Client: The target is a DUF5648 domain-containing protein from Agaricomycetes: MKFFIALIAALFSLSQAAASPVEAHDALEVRAAACGDPNAAVPLLRAYTARGTDHFYTTSATEMESAIAHSDNGPYVSEGNAALVFTTQVDSTAPLYRLDNPNTIDHFYTTSASERDMAVENDGYNYEEIAAYVYPSQICGSVPFLRAWSVPMTDHFYTTSATEMAAAVADDSYVQENNAGYVLPA

The starting minibinder is: MEKFNEKNPSPEYLMKAFEKFVKKYPEYLEKYEKYLEGEPNDQKLKIFAAYEIFKKEGITLEEFVEE

Predicted complex (target, then binder):
């Protein structure tokens, strides 16, 4: 089973245009979204372990191979590419934070620093790293990275597929939550 | 925005409610222990077991967390 994080998802209302370090005199540049080169985006790989009931996402083929071969959570099985994302910060992207709860065997991903901090403080998660950089809104050809949580499976599940999400909600124990940012379709 | 709600309770809220539930209705301890299958420290199974019992019995969690 997996924990779910039923936190009030704080969408950061950071209305900050004035913080652009490049063009403090020209705040207009901050207003125009700078899109990453879609050809530089890389796969966010997805895997699932039925024993641990955990979905795991990484851009690192090496980390994925290690999860499949050596994880204490049980054998992860690759489920292909969940999305295309960036491994470095483009100006218009935000970090997708990855957290892990080893007691409930759940990997949790969020763009919200507030949600990250509350999960660490209250829900038994350890912050691990920035897993990717994604768009904070639907710009640059991006689509929602849909997120769901299952209490009995203690599992967060992410997909760009509305069909897959609908099936998870209808046929399994998932409840859809706020999107985990916006990503390029795989 | 994700919010705590009764359909999707936090594990902490769920387990607090379940603890009070089995104190009031101790006959459910046997059903709970069946889910654990001798793994009394498995946090994942505890959460699963509590969730399934509440769901199958149709129990409102608020009734058991409110003092």
């Amino acid at each position: 089973m997996k924990f779910f994080i039923a936190l009030i998802a704080a969408l950061f209302s950071l209305s900050q245009a004035a913080a652009s370090p490049v063009e403090a005199h020209d705040a207009l540049e901050v207003r125009a979204a700078a899109c990453g080169d879609p050809n530089a985006a890389v796969p966010l790989l997805r895997a699932y372990t039925a024993r641990g009931t955990d979905h795991f996402y990484t851009t690192s083929a090496t980390e994925m191979e290690s999860a499949i071969a050596h994880s204490d959570n049980g054998p992860y099985v690759s489920e292909g590419n969940a999305a295309l994302v960036f491994t470095t910060q483009v100006d218009s992207t935000a970090p997708l934070y990855r957290l892990d709860n080893p007691n409930t065997i759940d990997h949790f991903y969020t763009t919200s620093a507030s949600e990250r901090d509350m999960a660490v403080e209250n829900d038994g998660y350890n912050y691990e790293e920035i897993a990717a950089y994604v768009y904070p809104s639907q710009i640059c050809g991006s689509v929602p990275f849909l997120r769901a949580w299952s209490v009995p499976m203690t599992d967060h599940f992410y997909t760009t597929s509305a069909t897959e999400m609908a099936a998870a909600v209808a046929d399994d124990s998932y409840v859809q939550e706020n999107n985990a940012g916006y990503v390029l379709p795989a | 925005m994700e919010k705590f709600n009764e359909k999707n309770p936090s594990p902490e809220y769920l387990m607090k409610a379940f603890e009070k539930f089995v104190k009031k209705y101790p006959e459910y301890l046997e059903k709970y222990e069946k889910y654990l299958e001798g793994e009394p420290n498995d946090q994942k199974l505890k959460i699963f077991a509590a969730y399934e019992i509440f769901k199958k019995e149709g129990i409102t969690l608020e009734e058991f967390v409110e003092e």

Consultant: All structures and binding effects here are computed predictions, not experimental measurements.

Client: What happens with M1R, I47L and E52F?

Consultant: Predicted affinity is much lower. In the parent, Ile47 on helix 3 rests against the target's Thr154, while Met1 and Glu52 make no lasting contact. Leucine branches differently and may fit less well, but the variant cannot be placed reliably, so its contacts are unknown.

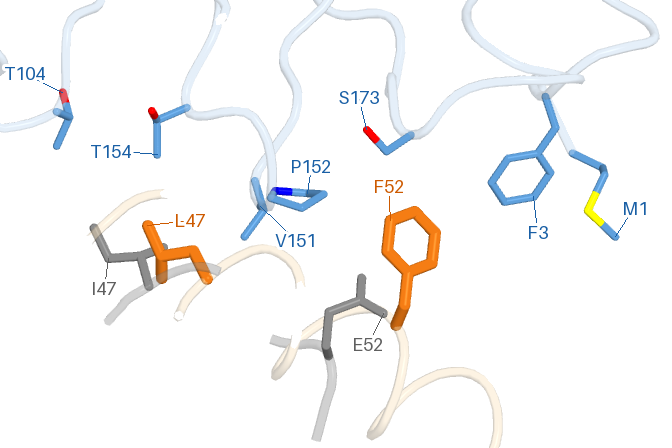
I47L and E52F near the target's Thr104, Pro152 and Thr154, with old side chains gray, new ones orange and target residues blue. Here and below, any dashes link polar atoms that lie close in one sampled model; the description keeps to bonds found in a majority of the models.

Client: And M1F, F4M and F48S?

Consultant: They lower predicted affinity. Of these positions, only Phe48 on helix 3 steadily touches the target, at Pro152 and Met153. Serine would give up that nonpolar contact, though with the binding pose uncertain, the two N-terminal edits could also be responsible.

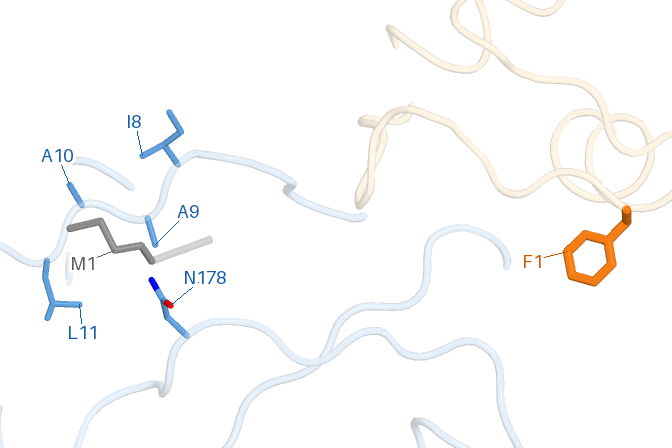
M1F overlaid on the parent's pose, near the target's Ile8, Leu11 and Asn178.

Client: What about E2N, K44I and L45E?

Consultant: Predicted affinity falls sharply, and no dependable pose emerges. The parent's Lys44, on helix 3, hydrogen-bonds to the backbone of the target's Gly52, Thr104 and Met153, and to Thr53 and Thr154. Isoleucine's side chain cannot make such bonds, so it is the likeliest cause. Glu2 only grazes the target's Glu115, and Leu45 has no steady partner.

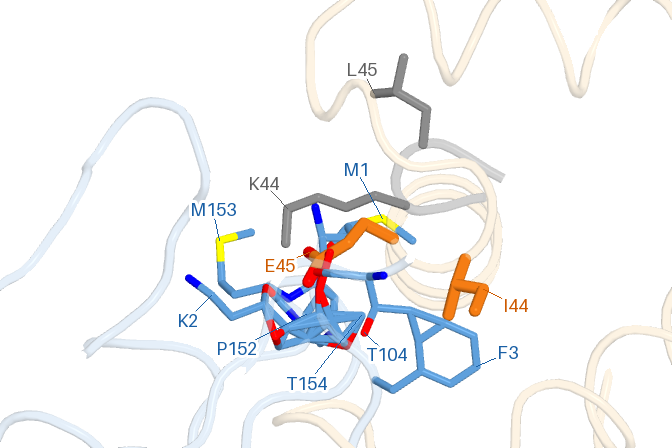
K44I and L45E overlaid on the parent's pose, near the target's Thr104, Met153 and Thr154.

Client: How do K3R, K44F and F48W fare?

Consultant: This variant has far lower predicted affinity. Phenylalanine removes Lys44's bonding amine, and tryptophan adds bulk where Phe48 meets the target's Pro152. Lys3 has no stable contact to lose in this parent. The pose is unresolved, so these explanations are inferences.

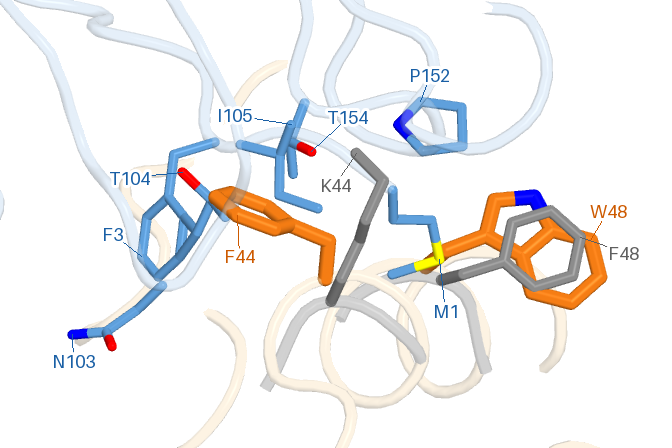
K44F and F48W overlaid on the parent's pose, near the target's Thr104, Ile105 and Pro152.

Client: What do L29K, E33K and I53V do?

Consultant: Predicted affinity is lower. Positions 29 and 33 on helix 2 and 53 on helix 3 make no sustained target contact in the parent, and the variant has no trustworthy pose. The contacts do not explain this loss.

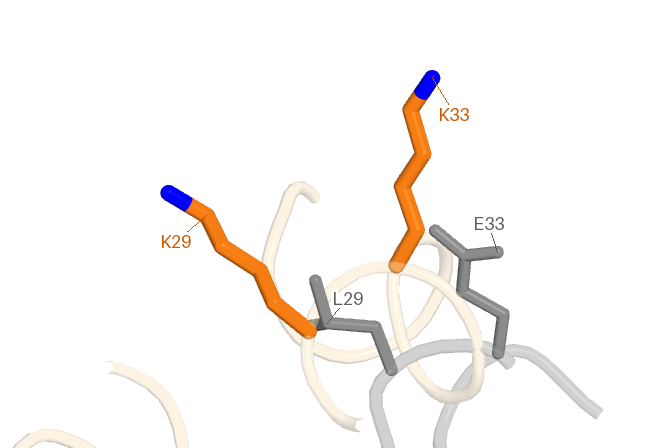
L29K and E33K, with no target residue close enough to draw.

Client: And E2M, S10L and K44L?

Consultant: The prediction is much lower affinity, again without a clear pose. The loop residues Glu2 and Ser10 offer the target little in this parent. Leucine keeps some of Lys44's hydrocarbon character but lacks its amine, suggesting that packing alone is insufficient there.

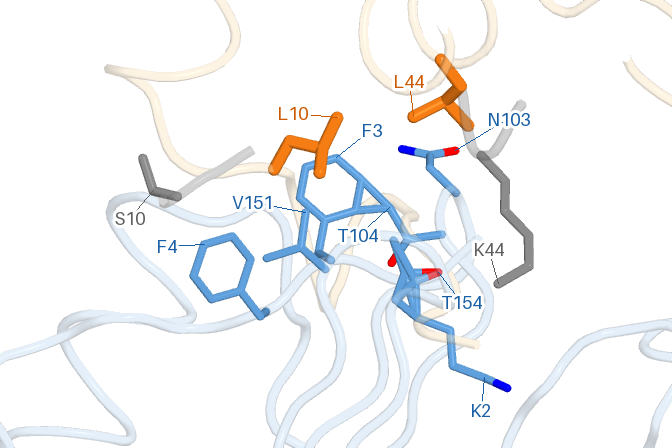
K44L and S10L overlaid on the parent's pose, near the target's Thr104, Val151 and Thr154.

Client: What about E2M, P9V and L45E?

Consultant: Predicted affinity comes out lower. The parent's Pro9 just brushes the target's Val151, and valine might loosen that binder loop, though the new pose is uncertain. E2M and L45E each cost more in variants that also replace Lys44, consistent with that lysine mattering.

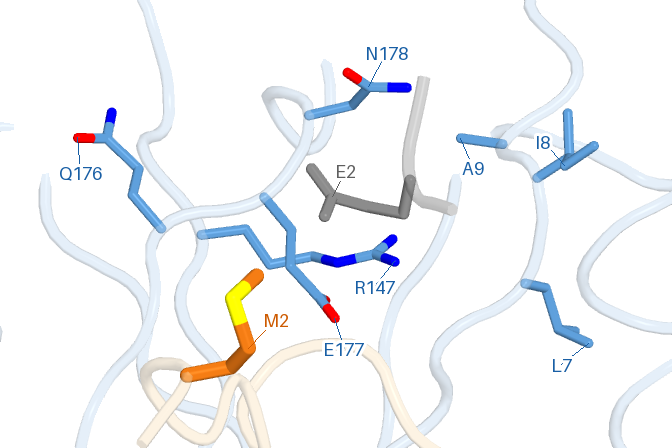
E2M overlaid on the parent's pose, near the target's Arg147, Gln176 and Glu177.

Client: How about M1Y, N8F and E52Q?

Consultant: They give far lower predicted affinity. Only the loop residue Asn8 has steady contacts here, nestling against the target's Trp149, Val151 and Val175. A phenyl ring may be too large despite those nonpolar neighbors, but there is no reliable pose to confirm it.

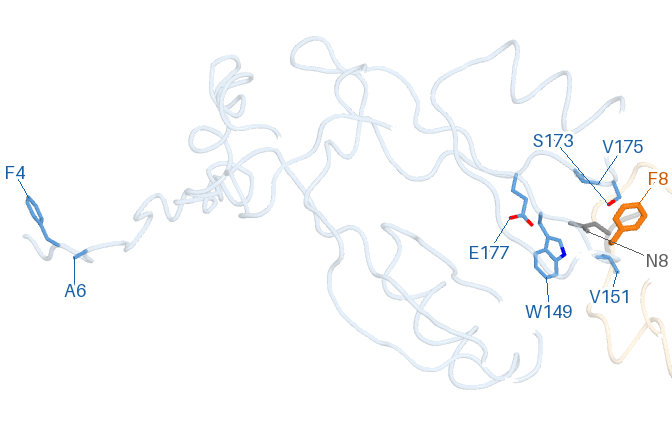
N8F near the target's Trp149, Val151 and Val175.

Client: And E2R, K44Q and A49K?

Consultant: Predicted affinity drops steeply, and the placement is unclear. Glutamine can donate hydrogen bonds, but it is neutral and shorter than lysine, so it may not satisfy Lys44's partners. Glu2 and helix 3's Ala49 contribute little contact, though their edits cannot be ruled out.

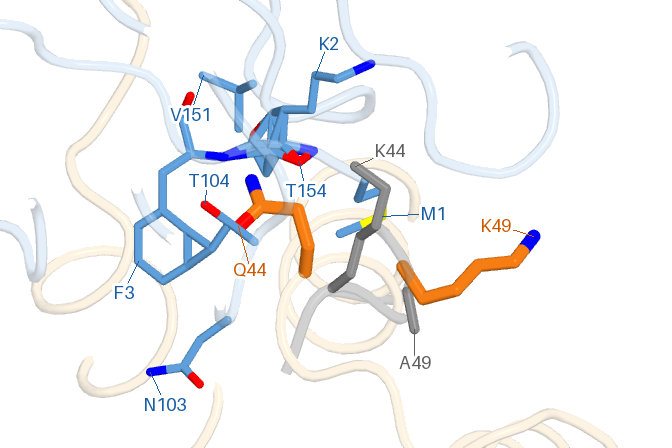
K44Q and A49K overlaid on the parent's pose, near the target's Asn103, Thr104 and Thr154.

Client: What happens with Q43G, I47V and E66K?

Consultant: Predicted affinity is much higher, and this variant becomes the parent. On helix 3, Gly43 skims the target's Asn103 and Thr104 as glutamine did, and Val47 keeps the Thr154 contact. Lys66, in the tail, has no steady partner.

The pose shifts. The binder's Lys3 now lies against the target's Phe108 and Glu115, though near the similarly charged Arg147, while Asn8 loses Val175. Smaller side chains may allow this reseating, but no single edit can take the credit.

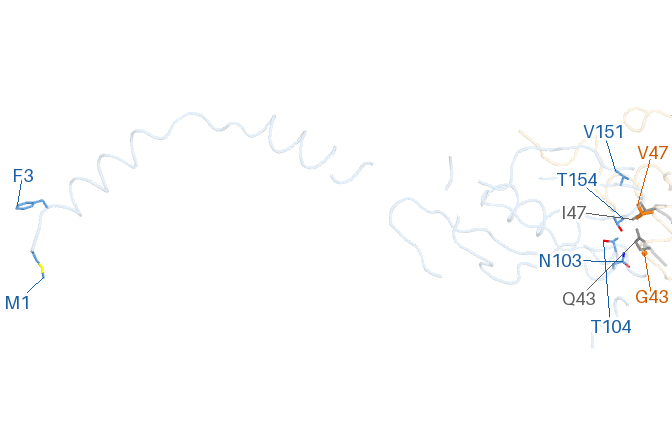
I47V and Q43G near the target's Asn103, Thr104 and Thr154.

Client: What do E12N, F21Y and T60L do?

Consultant: Against the new parent, predicted affinity is far lower. Glu12 on helix 1 sits against the target's Asp123, whereas Phe21 and Thr60 lack steady contacts. Removing an acid beside another acid is not obviously harmful, and with no credible pose, the loss remains unexplained.

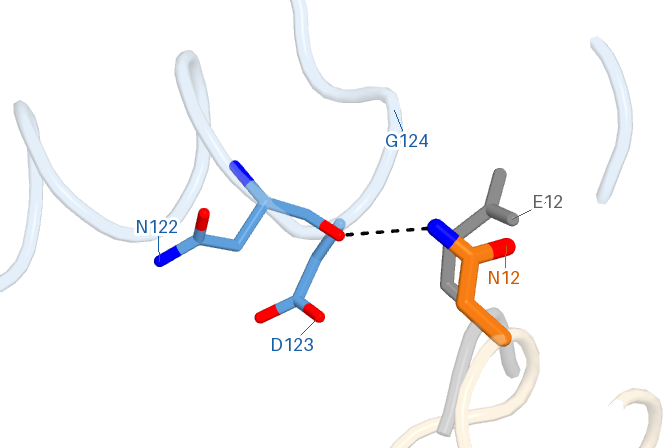
E12N near the target's Asn122, Asp123 and Gly124.

Client: And P11A, E19K and E62K?

Consultant: These raise predicted affinity and are carried forward. Pro11 on helix 1 presses against the target's Thr104 and Trp149; alanine touches them and Thr154 only lightly. The binder's Asn8 regains Val175. Neither new lysine steadily contacts the target, but they make the binder more positive, which might suit the acidic residues around the site.

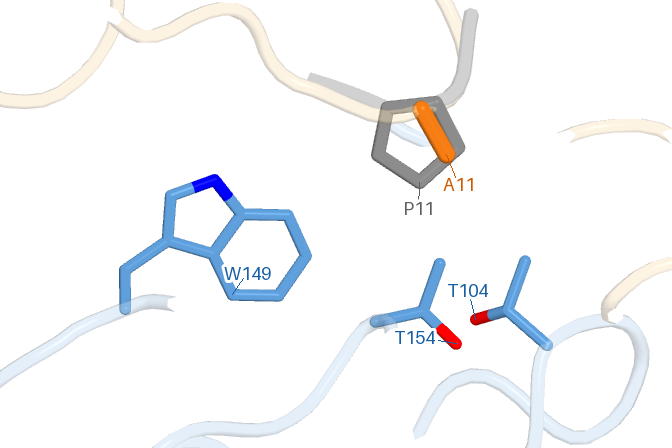
P11A near the target's Thr104, Trp149 and Thr154.

Client: What about M15K, V47R and F48K?

Consultant: Predicted affinity is much lower, with no settled pose. Arginine puts a long, charged side chain where Val47 meets the target's Thr154, plausibly crowding it. Lysine replaces the ring resting on Pro152, and M15K could disturb helix 1's packing, although Met15 has no regular target contact.

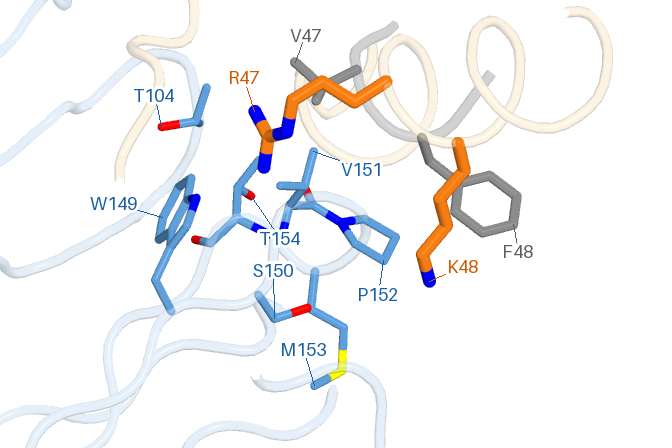
F48K and V47R overlaid on the parent's pose, near the target's Pro152, Met153 and Thr154.

Client: How do L29E, E39N and F48K fare?

Consultant: Higher predicted affinity makes this the new parent. Lys48 only grazes the target's Pro152, and neither Glu29 nor the loop residue Asn39 has a steady partner, so the contacts do not explain the gain. Evidently the ring at 48 is dispensable here, which points to V47R or M15K in the previous variant.

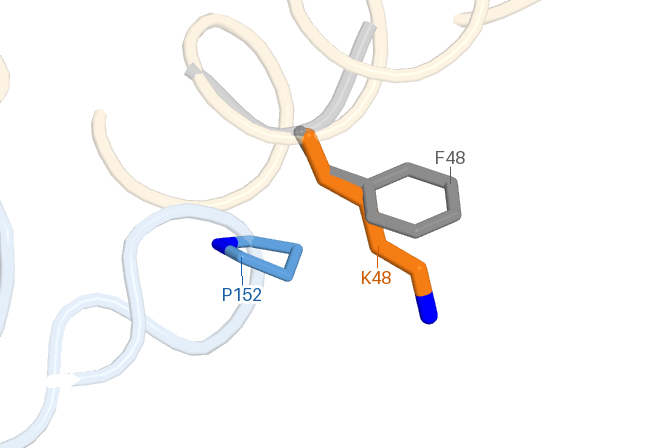
F48K beside the target's Pro152.

Client: And S10N, G43Q and V47R?

Consultant: Predicted affinity is far lower, and the pose is undetermined. The parent's Ser10 now hydrogen-bonds to the target's Asp123, a geometry asparagine may not match. Glutamine restores bulk at 43, and arginine again risks crowding Thr154. Any of them could contribute.

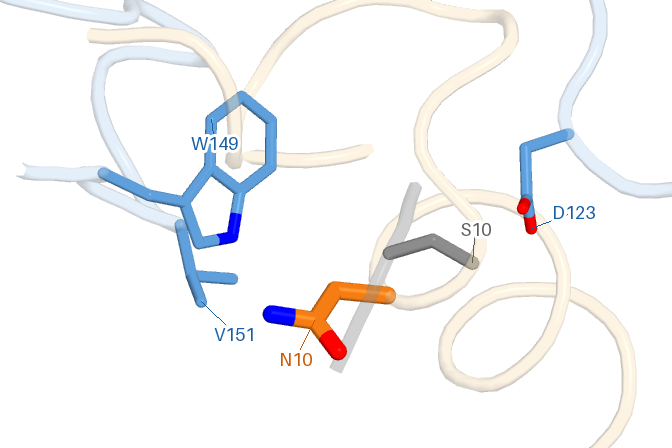
S10N overlaid on the parent's pose, near the target's Asp123, Trp149 and Val151.

Client: Which design is best overall?

Consultant: It carries P11A, E19K, L29E, E39N, Q43G, I47V, F48K, E62K and E66K, with much higher predicted affinity than the start and a confidently modelled interface: MEKFNEKNPSAEYLMKAFKKFVKKYPEYEEKYEKYLEGNPNDGKLKVKAAYEIFKKEGITLKEFVKE

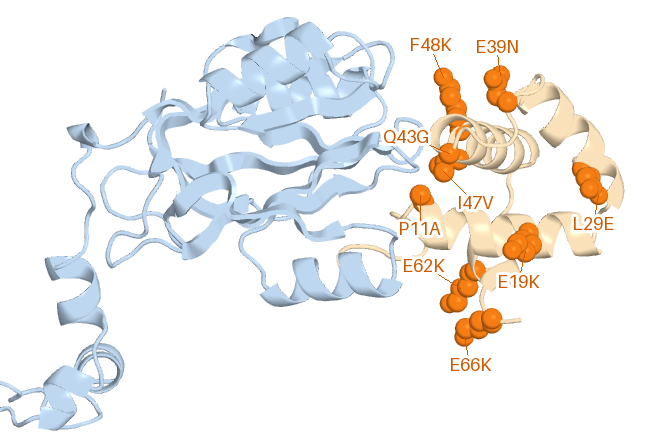
The final complex, with the target pale blue, the binder pale orange and side chains that differ from the start as orange spheres.

Client: What does this target want from a binder?

Consultant: The predictions favor lysine at binder position 44, hydrogen-bonding to Thr53, Thr154 and the surrounding target backbone. Nearby, they favor compact residues such as Gly43 and Val47, with Tyr51 covering the target's Val151 and Pro152. Position 48 need not be aromatic.

The binder's N-terminal stretch supplies the other side of the modelled interface. Lys3 forms a salt bridge with the target's Glu177 and a hydrogen bond with His156. Phe4 lies against Trp149, to which Pro9 makes a backbone hydrogen bond. The small polar Asn8 and Ser10 bond to Glu177 and Asp123 respectively, and Glu12 also touches Asp123.

The predictions argue against replacing Lys44, placing arginine at 47 or putting a bulky ring at 8. Every variant combines several edits, so these preferences remain inferences.